# Tuning a minibinder against a salmonid C-type lectin domain

A tryptophan on a helix of the target sits beside a patch of leucines and valine, bordered by loops rich in charged and polar residues. This site belongs to a C-type lectin domain-containing protein from Salmonidae, and the design facing it is a three-helix minibinder of 63 residues. All structures and effects on binding are computed, not measured.

Target sequence: MQRKSSFTGLLITALCAVASDKLREYHYVSEQKTWSEAQQYCREHYTDLAFISNQEEIDQLSPISRGPGLKLTFFCYKEKLILVQEMKTWKEALEYCRDHYTDLHSLLSETENLQAQSKMEGAQTDHVWTGLIFLAREWLWVNGDPLEYQAWSGRVLPHCPAQYLHCGTLTRDEEHWGTRNCEERRNFLCYRA

Starting binder sequence: VEEQAELLIQIHERYLRKNGASPSELPALLLEFLDRNEAKADDEEAREIIRMAREYVERIRRQ

The starting design serves as the first lead. Its helix 1 lays Leu7, Leu8 and Ile11 across target Trp90, Leu135, Leu140 and Val142. Binder Arg14 and Lys18 pair with target Asp103 and Asp145, while the binder's second loop and helix 3 meet target Ala136 and Arg137.

## Tyr15 to Lys

Changing Tyr15 to Lys in helix 1 leaves the modelled interaction about as strong as before. Both side chains rest against target Gly144, so this contact does not appear to need a ring. Binder His12 also gains a hydrogen bond to target Glu138. The starting design remains the current lead.

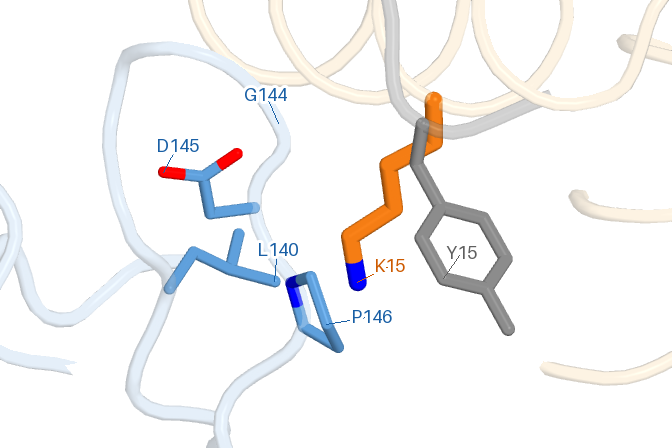
Tyr15 to Lys, with the old side chain in gray, the new one in orange, and target Leu140, Gly144, Asp145 and Pro146 in blue. In every panel, a dashed line is a polar contact in that particular model; some don't hold up in repeat predictions, and the text doesn't count them.

## Lys18 to Leu

With Lys18 to Leu in helix 1, the modelled interface deteriorates sharply. Lysine forms a salt bridge with target Asp145 and a hydrogen bond to the backbone of target Asn143. Leucine can do neither and finds no lasting contact, which suggests that this polar loop needs the charged tip. Lys18 stays.

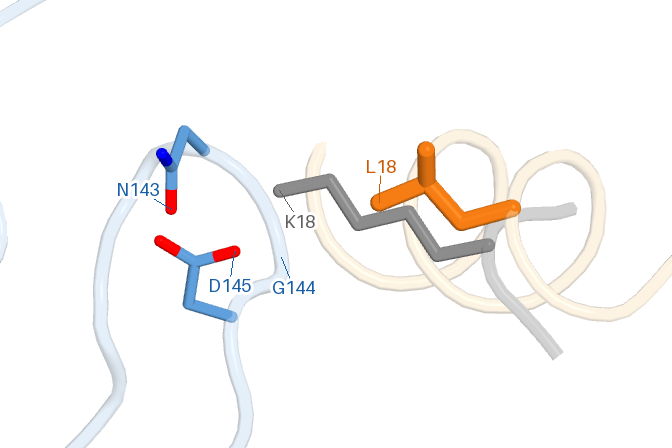
Lys18 to Leu beside target Asn143, Gly144 and Asp145.

## Glu3 to Val, Ile11 to Met, Asn37 to Tyr, Ala46 to Gln

This mutant combines Glu3 to Val, Ile11 to Met, Asn37 to Tyr and Ala46 to Gln, and the modelled interaction gets weaker. In helix 1, Val3 loses the salt bridge to target Lys91, Met11 still touches target Leu140 and Val142, and the unchanged Leu8 leaves target Leu135.

New hydrogen bonds, including Tyr37 in helix 2 to target Glu138 and Gln46 in helix 3 to the backbone of target Ala136, do not compensate. The lost charge pair or altered packing may be responsible, but no change is isolated. None is kept.

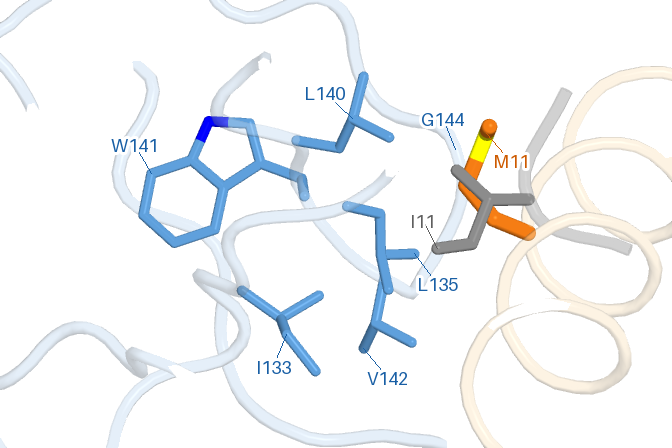
Ile11 to Met among target Ile133, Leu135, Leu140 and Val142.

## Leu7 to Ile, Tyr15 to Asn, Asn37 to Tyr, Ile49 to Trp

Together, Leu7 to Ile, Tyr15 to Asn, Asn37 to Tyr and Ile49 to Trp make little difference to the modelled interface. Binder Ile7 keeps target Leu135 but loses Trp90, while binder Trp49 touches target Ala136 just as isoleucine does. Binder Asn15 and Tyr37 add hydrogen bonds to the target's Gly144 backbone and Glu138, respectively. Gains and losses may cancel, and the current lead stands.

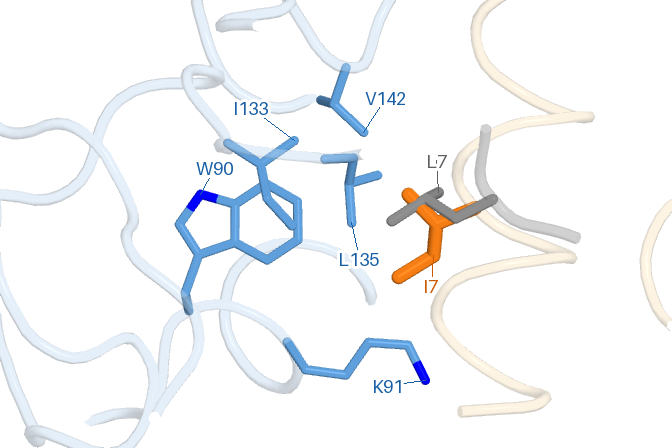
Leu7 to Ile near target Trp90, Lys91, Leu135 and Val142.

## Arg14 to Lys

The modelled interaction holds steady with Arg14 to Lys in helix 1. Lysine still lies against target Asn143 and near the like-charged Arg98, but the salt bridge to target Asp103 disappears. That bridge seems dispensable, at least while a long, positive side chain remains. The current lead keeps arginine.

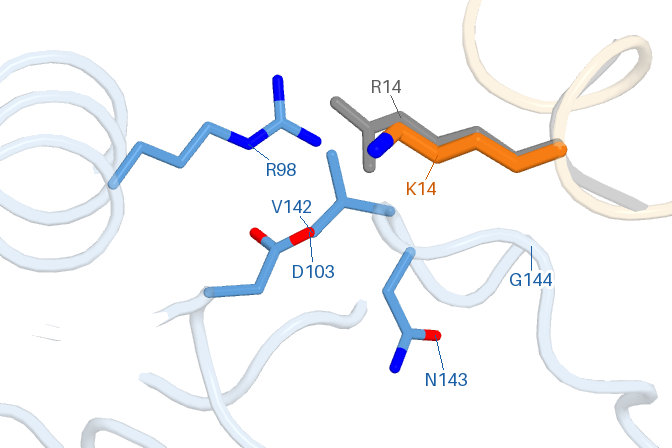
Arg14 to Lys with target Arg98, Asp103 and Asn143.

## Gln10 to Asp

On changing Gln10 to Asp in helix 1, the modelled interface improves. Glutamine only grazes target Arg98, whereas aspartate forms a salt bridge with it. Binder His12 also settles against target Leu140. A negative charge plausibly suits this spot because target Arg98 and binder Arg14 bring positive charges close together. This mutant becomes the current lead.

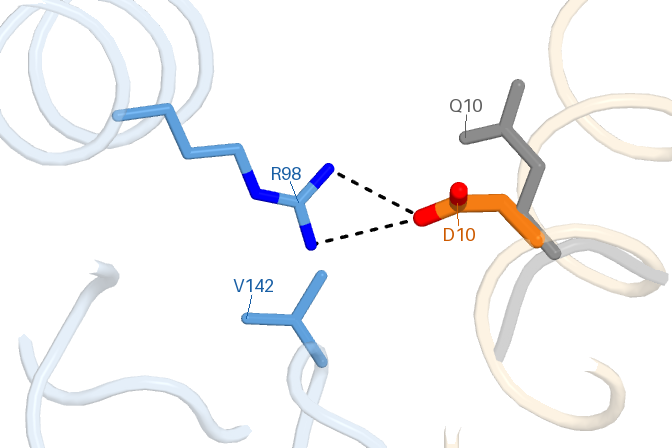
Gln10 to Asp beside target Arg98 and Val142.

## Tyr15 to Lys alongside Asp10

Made in the current lead, Tyr15 to Lys has no appreciable effect on the modelled interaction. Contact with target Gly144 persists, and binder His12 trades its packing against target Leu140 for a hydrogen bond to Glu138. The two arrangements appear comparable, and the change is not kept.

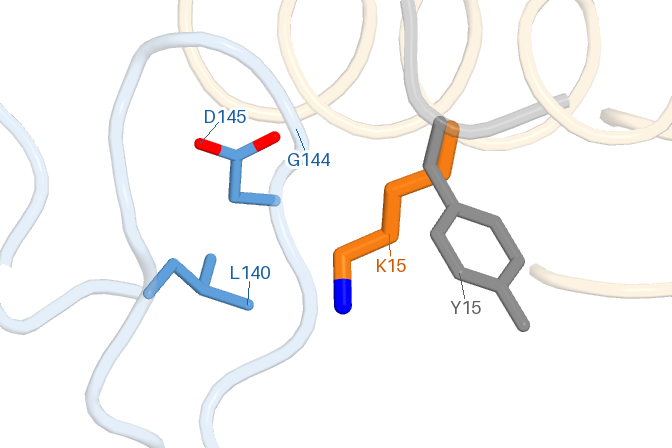
Tyr15 to Lys near target Leu140, Gly144 and Asp145.

## Glu6 to Arg, Ile9 to Val, Asp10 to Gln, His12 to Glu

The helix 1 changes Glu6 to Arg, Ile9 to Val, Asp10 to Gln and His12 to Glu make the modelled interaction weaker. Binder positions 6 and 9 have no stable target contact before or after. Gln10 reduces the salt bridge with target Arg98 to a hydrogen bond, and Glu12 loses histidine's contact with target Leu140.

Undoing the Asp10 gain probably contributes, though the other changes may too. A salt bridge gained between binder Lys40 and target Glu138 does not offset the loss, and the mutant is dropped.

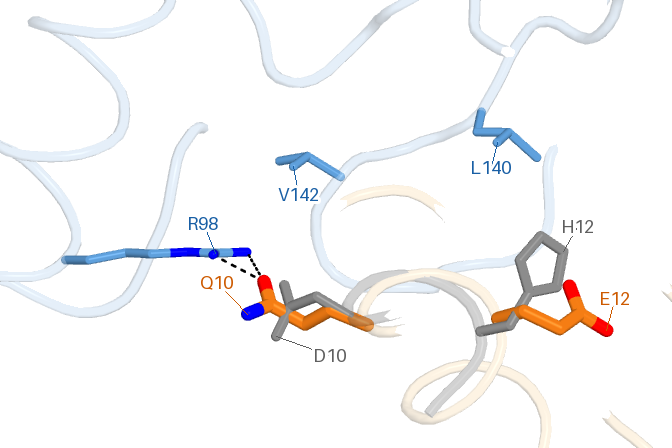
Asp10 to Gln and His12 to Glu with target Arg98, Leu140 and Val142.

## Met52 to Phe

Met52 to Phe in helix 3 leaves the modelled interface about level with the current lead. Neither side chain steadily engages the target. Binder His12 loses contact with target Leu140, and binder Ala46 with target Arg137, at no evident cost. Met52 stays.

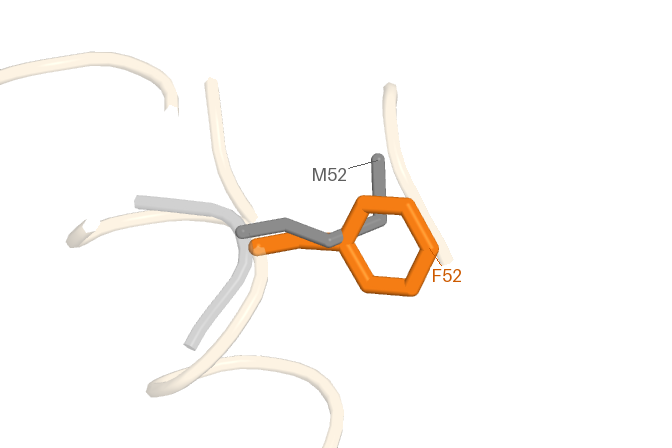
Met52 to Phe, with no target residue near enough to be drawn.

## Asp10 to Glu, Asn37 to Gln, Ala46 to Ser, Arg47 to Lys

After Asp10 to Glu, Asn37 to Gln, Ala46 to Ser and Arg47 to Lys, the modelled interaction is essentially unchanged. Binder Glu10 preserves the salt bridge to target Arg98, suggesting that charge matters more than length here. Binder Gln37 likewise preserves a hydrogen bond to target Glu138.

In helix 3, Ser46 keeps target Ala136 but loses Arg137, and position 47 has no lasting contact either way. Binder Asp42 also loses its bridge to target Arg137. The current lead is retained.

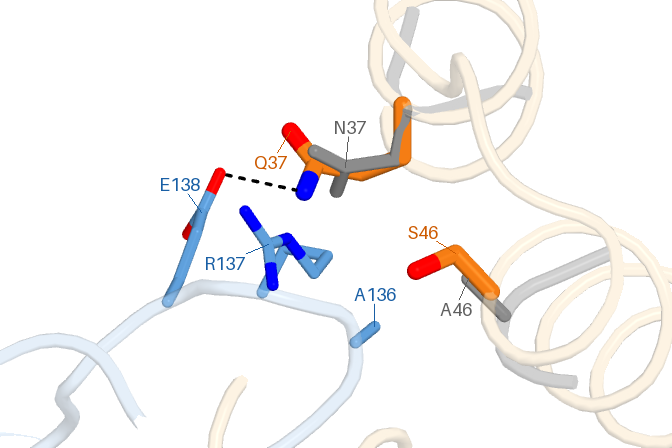
Ala46 to Ser and Asn37 to Gln beside target Ala136, Arg137 and Glu138.

## Val1 to Gly, Gln4 to Glu, Ala39 to Pro, Glu45 to Leu

With Val1 to Gly, Gln4 to Glu, Ala39 to Pro and Glu45 to Leu, the modelled interaction gets stronger. Glu4 in helix 1 keeps target Leu135 and also reaches Leu165. Leu45 in helix 3 brushes target Ala162, where glutamate brushes Gln163. The binder's N-terminal residue and position 39 in helix 2 make no steady target contact in either form.

These small differences do not clearly explain the gain, and no single change can take the credit. All four pass into the current lead, joining Asp10.

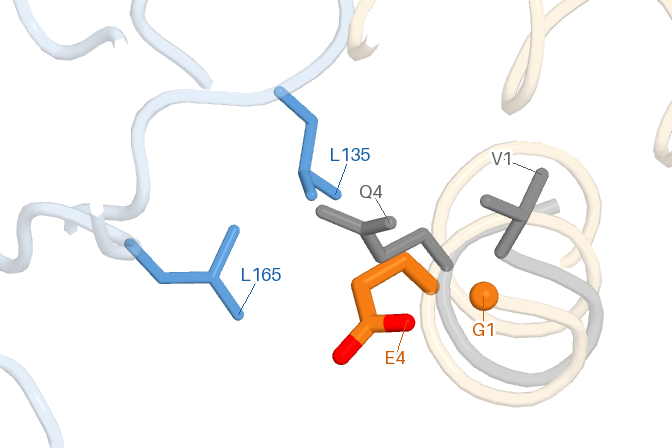
Gln4 to Glu and Val1 to Gly with target Leu135 and Leu165.

## Gly1 to Val, His12 to Phe, Arg17 to Lys, Asp43 to Pro

Combining Gly1 to Val, His12 to Phe, Arg17 to Lys and Asp43 to Pro makes the modelled interface deteriorate severely. Binder Phe12 cannot form histidine's hydrogen bond to target Glu138. In the binder's second loop, Pro43 removes a salt bridge to target Arg137, and neighbouring Asp42 loses its own. Binder Ala46 also leaves target Ala136 and Arg137.

Binder positions 1 and 17 lack stable contacts throughout. Proline may reshape the loop and release this whole region, although its effect is not isolated. The mutant is discarded.

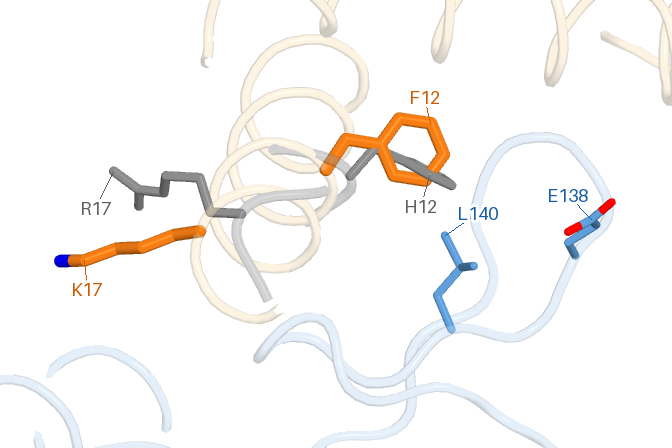
His12 to Phe and Arg17 to Lys with target Glu138 and Leu140.

## Glu4 to Tyr, Leu7 to Arg, Arg14 to Lys, Phe33 to Thr

The mutant carrying Glu4 to Tyr, Leu7 to Arg, Arg14 to Lys and Phe33 to Thr has a far weaker modelled interaction. It cannot be placed reliably on the target, so only the old contacts offer clues.

Binder Leu7 normally meets target Trp90 and Leu135, a nonpolar setting likely to disfavor arginine, and Tyr4 adds bulk where glutamate meets target Leu135 and Leu165. Phe33 in helix 2 only skims target Glu138 but might support the binder's fold. Arg14 to Lys, tolerated alone earlier, is a less likely cause. None is carried forward.

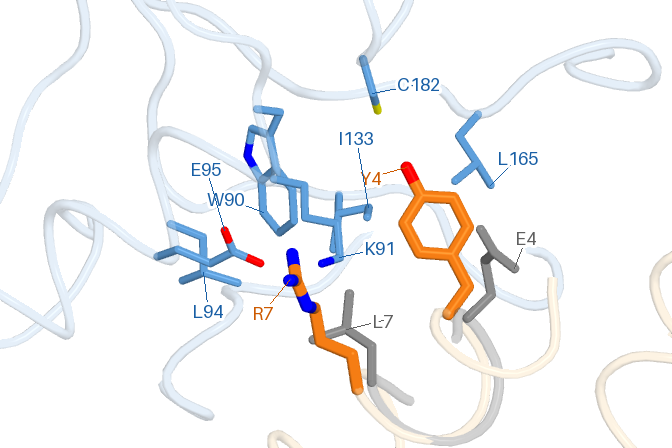
Glu4 to Tyr and Leu7 to Arg, laid onto the earlier design's pose, near target Trp90, Lys91, Leu94 and Leu165.

## Ile11 to Tyr, Tyr15 to Trp, Ala41 to Met, Leu45 to Ile

Under Ile11 to Tyr, Tyr15 to Trp, Ala41 to Met and Leu45 to Ile, the modelled interface deteriorates greatly. No dependable binding arrangement emerges. In the current lead, Ile11 fits against target Leu140 and Val142, Tyr15 rests on target Gly144, and Ala41 and Leu45 make only glancing contacts. Larger rings on helix 1 may crowd the interface, particularly at position 11, but the changes cannot be separated. The current lead stands.

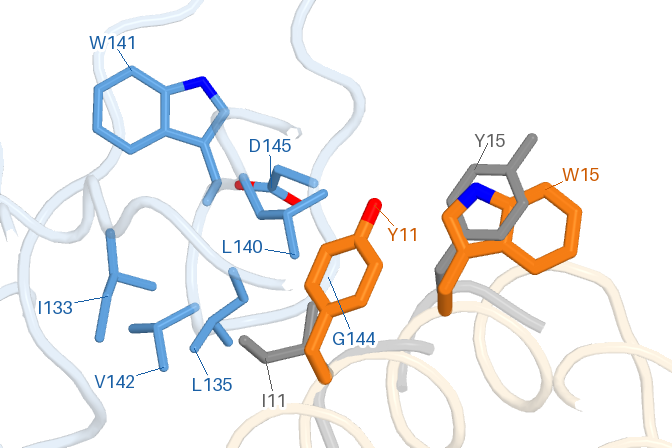
Ile11 to Tyr and Tyr15 to Trp with target Leu135, Leu140, Val142 and Gly144.

## Asn37 to Gln

Asn37 to Gln in helix 2 leaves the modelled interaction much the same. The longer amide turns a faint contact with target Glu138 into a hydrogen bond, and binder Lys40 gains a salt bridge to that glutamate. Competition from water may limit the value of these extra bonds. Asn37 stays.

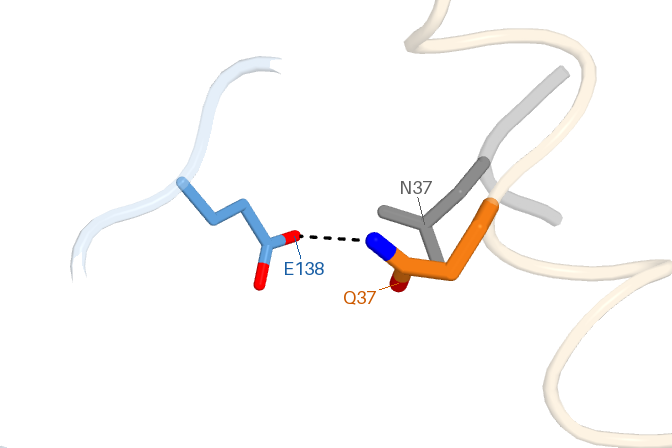
Asn37 to Gln beside target Glu138.

## Arg14 to Phe

The single change Arg14 to Phe makes the modelled interaction much weaker. The binder's placement becomes uncertain, leaving no trustworthy new contacts. Arginine pairs with target Asp103 and lies against Asn143, yet lysine loses that salt bridge without penalty in the starting design. The likelier problem is therefore a rigid, nonpolar ring in a polar setting. Arg14 is retained.

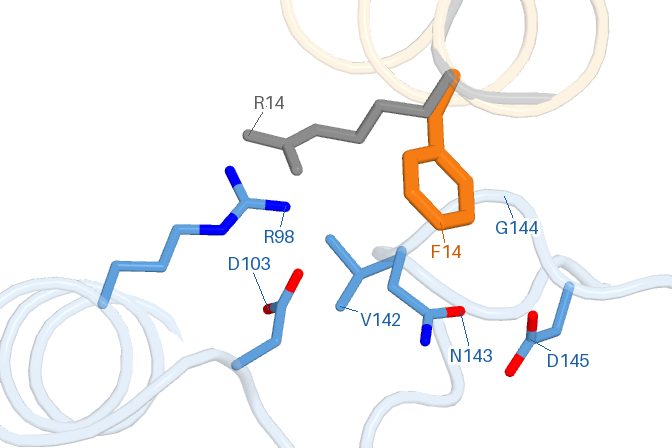
Arg14 to Phe, laid onto the earlier design's pose, near target Arg98, Asp103 and Asn143.

## Tyr15 to Lys alongside Gly1, Glu4, Asp10, Pro39 and Leu45

In this background, Tyr15 to Lys again leaves the modelled interface about even. Lysine maintains the contact with target Gly144, which binder Lys18 now also touches. Glycine has no side chain to complement, which may explain the tolerance. The current lead keeps tyrosine.

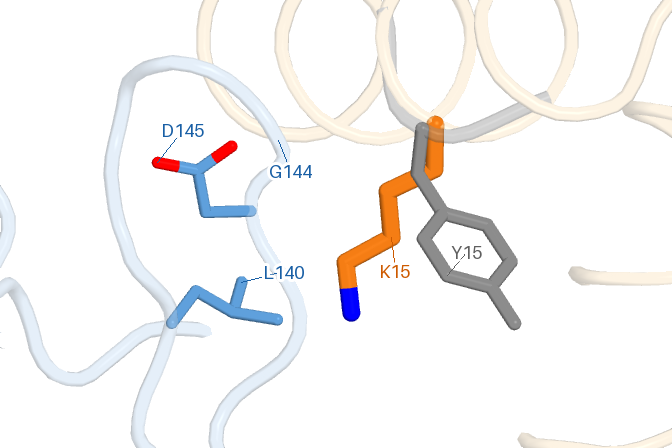
Tyr15 to Lys beside target Leu140, Gly144 and Asp145.

## The resulting design

The best design overall carries Val1 to Gly, Gln4 to Glu, Gln10 to Asp, Ala39 to Pro and Glu45 to Leu. Its modelled interaction is stronger than that of the start, and its interface is predicted with confidence.

Final binder sequence: GEEEAELLIDIHERYLRKNGASPSELPALLLEFLDRNEPKADDELAREIIRMAREYVERIRRQ

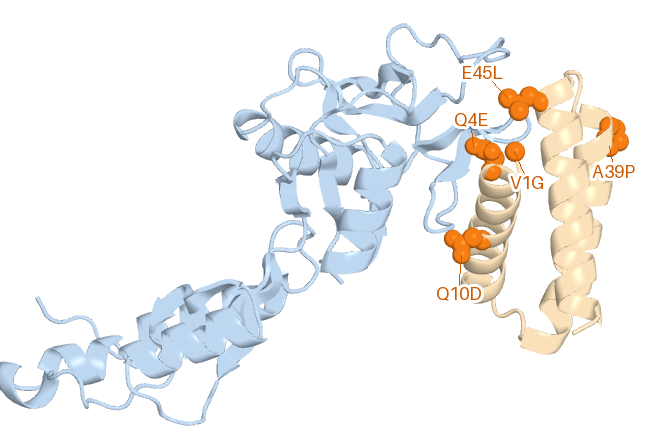
The whole final complex, with the target in pale blue, the binder in pale orange, and side chains that differ from the start as orange spheres.

## What this target wants from a binder

The predictions favor a helix with medium-sized aliphatic side chains at binder positions 7, 8 and 11, covering target Trp90, Leu135, Leu140 and Val142. Around them, single changes support an acid at binder position 10 for target Arg98, arginine or lysine at 14 beside target Asn143, and lysine at 18 for target Asp145 and the Asn143 backbone.

Evidence from combined changes also favors acids at binder positions 42 and 43 facing target Arg137, histidine at 12, and the binder's Gly1, Glu4, Pro39 and Leu45 as a set. Binder positions 15, 37 and 52 tolerate some variation, and extra hydrogen bonds to target Glu138 bring no clear predicted gain.

The predictions argue most directly against nonpolar replacements at binder positions 14 and 18. More tentatively, they disfavor a charge at 7, a bulky ring at 11 and proline at 43.